Edits to a minibinder against a nuclear transport factor 2 family protein

The target was a nuclear transport factor 2 family protein from the Terrabacteria group.

Target sequence: MTTEQAMKAALQHYIDGFNAGDAEAILSLFAEHATLEDPVGGPVREGRQAISEFCQRATASGAKLTLVAPITGSHSNAAAMAFIADTVRNGKRVNIQAIDVMTFDDSGKIASMRAYWGPEDLKIL

Starting binder sequence: KLMTFDELVYIYEKYGDDLSPDVLRKLKQLIYYTFALGSNSSDDPKIKEKFEKFYKKEISRLQKEFEKDLKEFLKKNGL

Here is the predicted structure of the unmutated complex.
């Protein structure tokens, strides 16, 4: 079992990795067979190859994530964060308000990530 | 024929402030899915085909609804 402090640190490292453009640092946070669903209701990425491709595309866009509240733990193997993502997609500036919920395995790696945002939470600037 | 990201963004820029919330939501969803389809690449053909199939199906469904809404909007505004 991982600690609440370790889970919160992992979410902070996720943000730091995106803000540094460091796809490998972000990928290293995920378990080998982790799942990633961004947005919730879209297709689910499974395993390191699919997640690596997500990390590479997201960081290549120059995504900048800003927390809007302190990272939040749980009474179990999960933690969550609320943030605004600023990025460029096909030359257009995009702002998404999102909540990520992550679960963790016994080694402290992200076992699943689900990103909650709907079309109303997306702004094209 | 599926609408493209650029076509949908053009509609958003031209009419977005005038569309009802429900129609605007559909347009934003289409914008995201067309972008996601266009940026979908993978070295694994099975992963690529799975995601392409998902995005194309959702775009087609949403586009039919959106085109109806857009026609009604344009007619109501003399366009």
């Amino acid at each position: 079992m991982t600690t609440e402090q370790a889970m919160k640190a992992a979410l902070q490292h996720y943000i730091d990795g995106f803000n540094a453009g460091d796809a490998e640092a972000i990928l290293s946070l995920f378990a080998e067979h982790a799942t990633l669903e961004d947005p919730v209701g879209g297709p689910v990425r499974e395993g390191r190859q699919a997640i690596s491709e997500f990390c590479q595309r997201a960081t290549a866009s120059g995504a900048k994530l800003t927390l809007v509240a302190p990272i939040t733990g749980s009474h179990s193997n999960a933690a969550a964060m609320a943030f605004i993502a600023d990025t460029v997609r096909n030359g257009k500036r995009v702002n998404i308000q999102a909540i990520d919920v992550m679960t963790f395995d016994d080694s402290g790696k992200i076992a699943s990530m689900r990103a909650y945002w709907g079309p109303e939470d997306l702004k094209i600037l | 024929k599926l609408m493209t990201f650029d076509e949908l963004v053009y509609i958003y820029e031209k009419y977005g402030d005038d569309l009802s919330p429900d129609v605007l939501r559909k347009l934003k969803q289409l914008i995201y899915y067309t972008f996601a389809l266009g940026s979908n690449s993978s070295d694994d053909p099975k992963i690529k085909e799975k995601f392409e199939k998902f995005y194309k199906k959702e775009i087609s469904r949403l586009q039919k609804e959106f085109e109806k809404d857009l026609k009604e909007f344009l007619k109501k505004n003399g366009l």

Every structure, and every gain, loss or lack of change described here, was computed rather than measured.

Mutant 1 combined R25M and Y32E in the binder's second helix. R25 had formed a salt bridge with target E120, and Y32 had rested against target P39, R89, W117 and L122. Introduced into the starting sequence, the pair produced a predicted loss in binding. M25 touched E120 without pairing charges, and E32 shifted toward target W117, G118 and P119. Losing the salt bridge or placing a carboxylate on a largely nonpolar surface could each have been responsible.

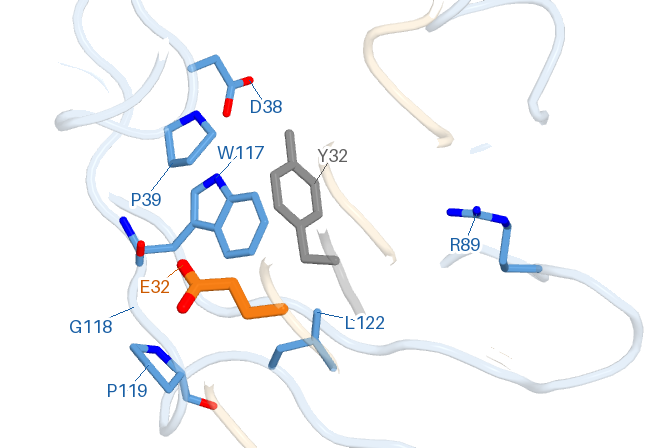
Y32E beside target P39, R89, W117 and L122, with the old side chain gray, the new one orange and target residues blue. Here and below, any dashes link polar atoms that lie close in one sampled model; the description keeps to bonds found in a majority of the models.

Mutant 2 carried F54Y in the third helix, where the phenylalanine had lain over target G42 and P43. Its predicted affinity was lower than that of the parent sequence, still the starting design. Tyrosine kept the same contacts, so they did not explain the loss, though its hydroxyl may have shed water without finding a partner.

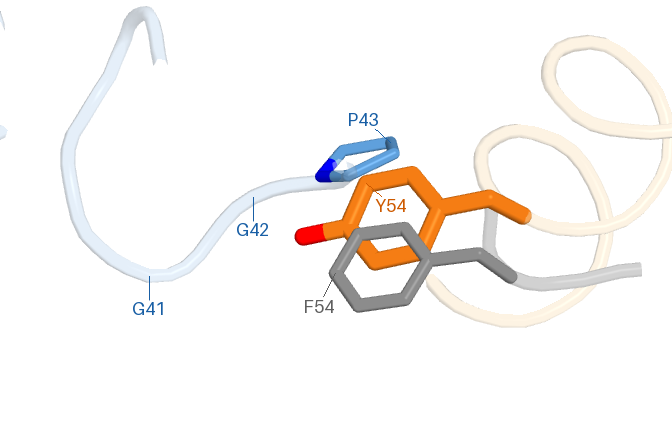
F54Y beside target G41, G42 and P43.

Mutant 3 paired Q29E and F35Y in the second helix. Q29 had touched target P119, and F35 had leaned on target R89 and N90. Modelled binding worsened sharply. E29 stayed against P119, Y35 kept only R89, and binder D43 lost its backbone hydrogen bond to target E53. A new negative charge near target E120 or a poorly accommodated hydroxyl might have been to blame.

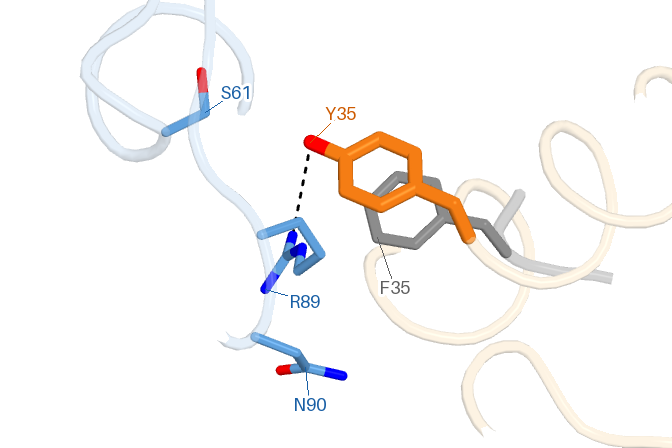
F35Y beside target S61, R89 and N90.

Mutant 4 joined I31L in the second helix, at a contact with target I124, to I47H in the third, at a contact with target A50. Together they produced a computed loss in binding. Both new residues kept the old partners, leaving the cause unclear. Leucine's different branching or histidine's polarity may have fitted these nonpolar spots less well.

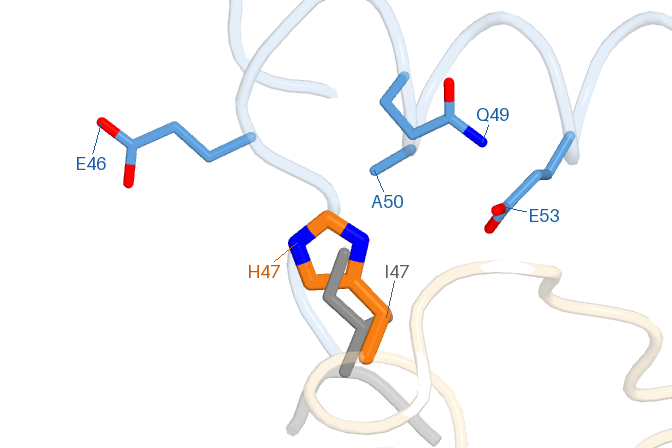
I47H beside target Q49, A50 and E53.

Mutant 5 carried F35R alone, replacing the ring that had met target R89 and N90. Its affinity was predicted to fall below that of the parent sequence. R35 lost N90 and brought its positive charge close to that of R89. Repulsion probably contributed, as did the loss of a nonpolar ring suited to lying along an arginine side chain.

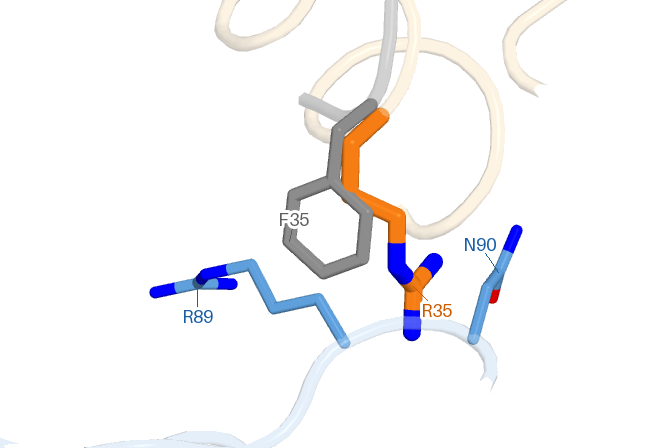
F35R beside target R89 and N90.

Mutant 6 made the edit K28N in the second helix. The lysine had touched target P119 and hydrogen-bonded to the backbone of target L122. Predicted binding became far worse. Asparagine still touched P119 but bonded to that residue's backbone instead. Lysine's reach and positive charge, close to acidic target E120, seemed to matter more than simply having a hydrogen bond.

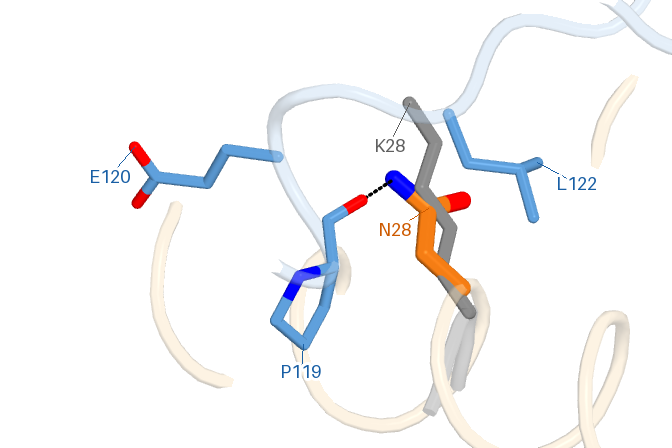
K28N beside target P119, E120 and L122.

Mutant 7 combined F5Q in the first helix with K28F. F5 had sat against target N90 and K92, while K28 had reached target P119 and L122. These edits produced a large predicted loss in binding. The complex could not be modelled with confidence, so no new contacts could be assigned. Removing the lysine may have been enough, given mutant 6, but losing the ring at position 5 could also have hurt.

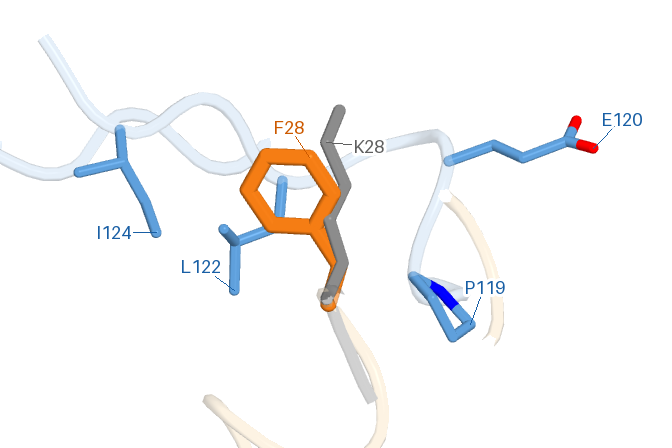
K28F, laid onto the earlier design's pose, beside target P119, E120, L122 and I124.

Mutant 8 carried D44A in the loop between the second and third helices, where the aspartate had only grazed target Q49. Its computed affinity was about the same as that of the parent sequence. Alanine brushed target Q49 and E53, suggesting that this peripheral side chain contributed little. The edit was not kept.

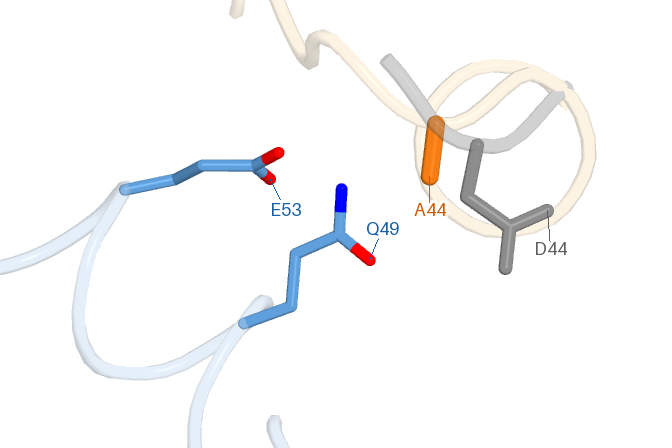
D44A beside target Q49 and E53.

Mutant 9 paired R25L with the loop edit N40L. R25 had touched target P119 and paired with target E120, whereas N40 had no lasting partner. Binding worsened in the prediction. L25 touched both of the arginine's partners without a salt bridge, and L40 only skimmed target R57. As in mutant 1, losing the charge pair was a plausible cause, but neither mutant isolated it.

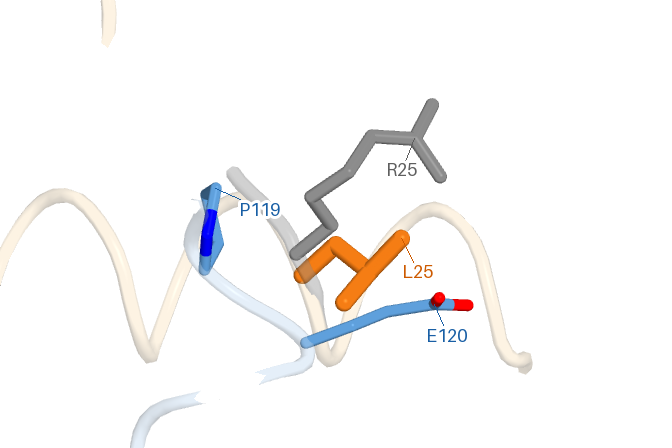
R25L beside target P119 and E120.

Mutant 10 combined S41D in the loop with R61K in the third helix. S41 had lightly touched target E53 and R57, and R61 had made no persistent contact. The edits produced a predicted gain in binding, and this became the parent sequence. D41 formed a salt bridge with R57, binder Y12 gained a hydrogen bond to the backbone of target I124, and K61 still had no steady partner. The new charge pair was the likelier explanation, although it was not tested alone.

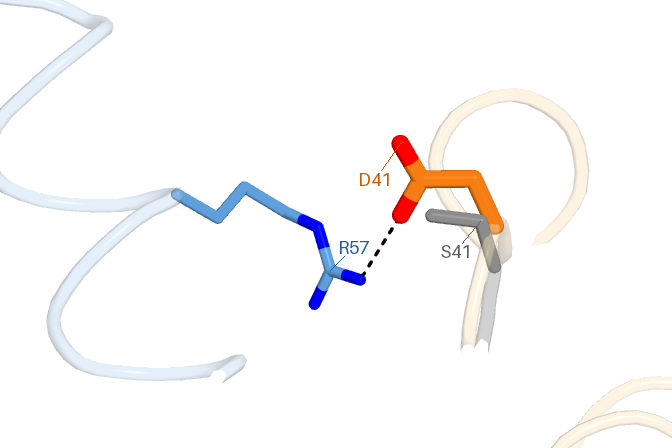
S41D beside target R57.

Mutant 11 introduced K28E and the loop edit S42D. K28 had engaged target P119 and the L122 backbone, and S42 had hydrogen-bonded to target E53. The expected affinity was far below that of the new parent sequence. E28 lost steady contact with the target, while D42 formed salt bridges with target R45 and R57 but sat near the like charge of E53. Losing the lysine again probably outweighed anything those bridges offered.

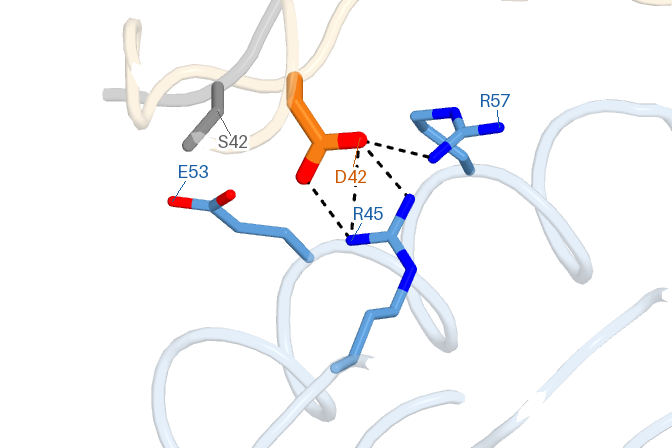
S42D beside target R45, E53 and R57.

Mutant 12 carried F5W, at a first-helix position that in the current parent sequence touched only target N90. Modelled binding improved, and the edit was carried forward. Tryptophan spanned target R89, N90 and K92, while binder K28 and Y32 gained contact with target L122 and R89, respectively. The broader ring likely covered more of the nonpolar stems of the arginine and lysine.

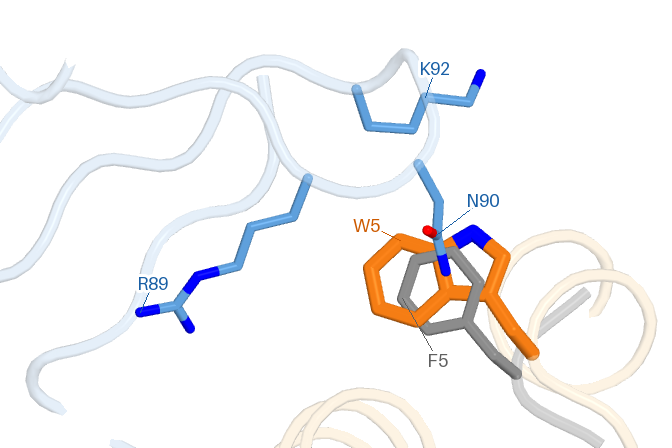
F5W beside target R89, N90 and K92.

Mutant 13 combined F35W and S42W. F35 had rested on target R89 and N90, and S42 had bonded to target E53. Added to the parent sequence, the pair produced a computed loss in binding. W35 met target T87, R89 and V94, and binder Y32 lost its contact with R89. W42 lay against target R45 and E53 without serine's hydrogen bond. Crowding by either ring, or the missing bond, may have offset the added contact.

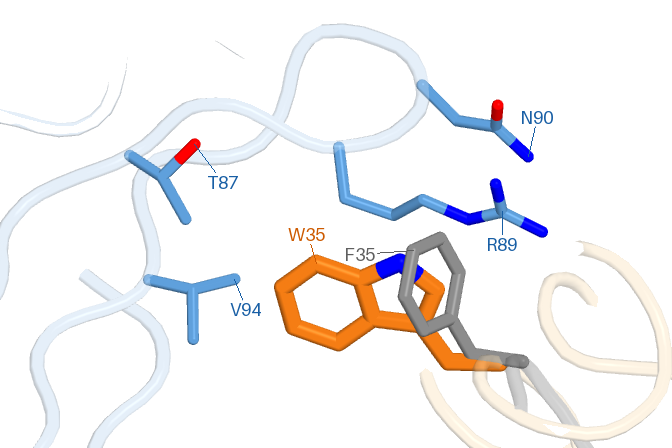
F35W beside target T87, R89, N90 and V94.

Mutant 14 paired Y32F with D41P. Y32 had touched target P39, R89 and W117, and D41 had held the salt bridge to target R57. Predicted affinity was higher, and this became the parent sequence. F32 settled against target P39, W117, G118 and P119, binder P41 rested on R57, and binder W5 traded N90 for target V94 and I124. A ring without a hydroxyl may have suited that nonpolar patch, or proline may have stiffened the loop. Either way, the salt bridge at position 41 was dispensable in this combination.

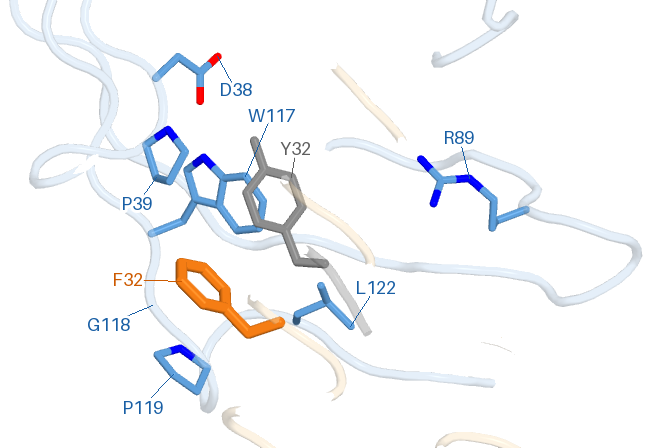
Y32F beside target P39, R89, W117, G118 and P119.

Mutant 15 made the edit E13Q in the first helix, where glutamate had formed a salt bridge with target K92. Computed binding held roughly steady. Glutamine hydrogen-bonded to the same lysine, so a neutral polar partner appeared sufficient. The parent sequence kept E13.

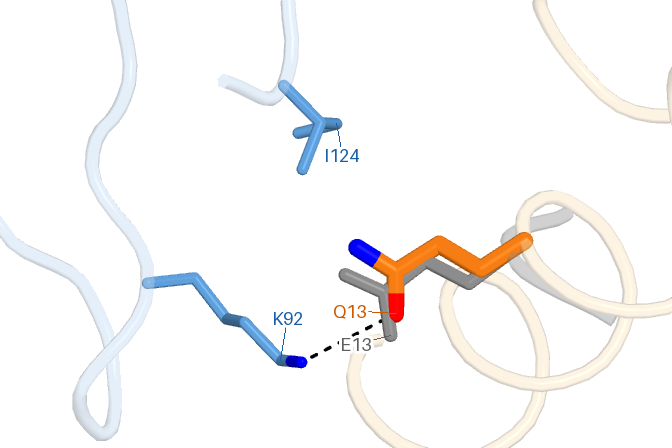
E13Q beside target K92 and I124.

Mutant 16 combined S39Q at the end of the second helix with F51Y in the third. S39 had hydrogen-bonded to target R89, and F51 had lain against target P43 and R45. The edits produced a predicted loss in binding. Q39 only grazed target R89 and W117, Y51 kept the old ring's contacts, and binder V9 lost touch with target K92. The lost hydrogen bond was the more evident cause, though the tyrosine hydroxyl could also have been costly.

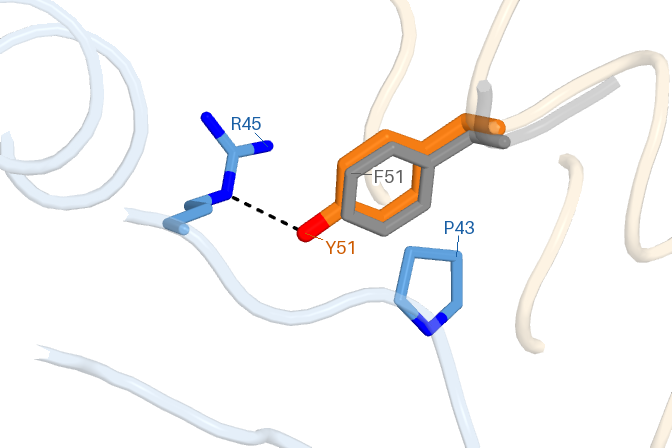
F51Y beside target P43 and R45.

The best design overall was mutant 14, which differed from the start by F5W, Y32F, S41P and R61K. It was predicted to bind far better than the starting design, with a confidently modelled interface.

Final binder sequence: KLMTWDELVYIYEKYGDDLSPDVLRKLKQLIFYTFALGSNPSDDPKIKEKFEKFYKKEISKLQKEFEKDLKEFLKKNGL

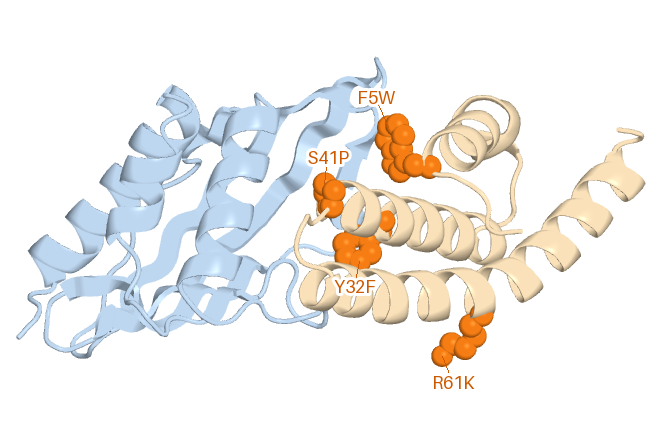
The whole final complex, with the target pale blue, the binder pale orange and the side chains that differ from the start as orange spheres.

The predictions favored a binder built around aromatic contacts. Tryptophan at binder position 5 covered target R89, K92, V94 and I124. Phenylalanine at 32 lay on target P39 and W117 through P119, and phenylalanine at 35 met target R89, V94, I96, W117 and L122. Phenylalanines at 51 and 54 gathered around target P43. Tyrosine at 54 and arginine at 35 were each unfavorable alone, and designs with tyrosine at 35 or 51, tryptophan at 35 or glutamate at 32 also fared worse, though alongside other edits.

Among polar residues, the predictions most clearly favored lysine at 28, which in the final model formed a salt bridge with target E120. Every mutant that replaced it suffered a large predicted loss. With less certainty, they favored arginine at 25, small serines at 39 and 42 to bond with target R89 and E53, and proline or aspartate at 41 facing target R57. Position 13 accepted glutamine and position 44 accepted alanine. Added bulk or new salt bridges were not favored when they came at the expense of the lysine at 28 or the small hydrogen-bonding serines.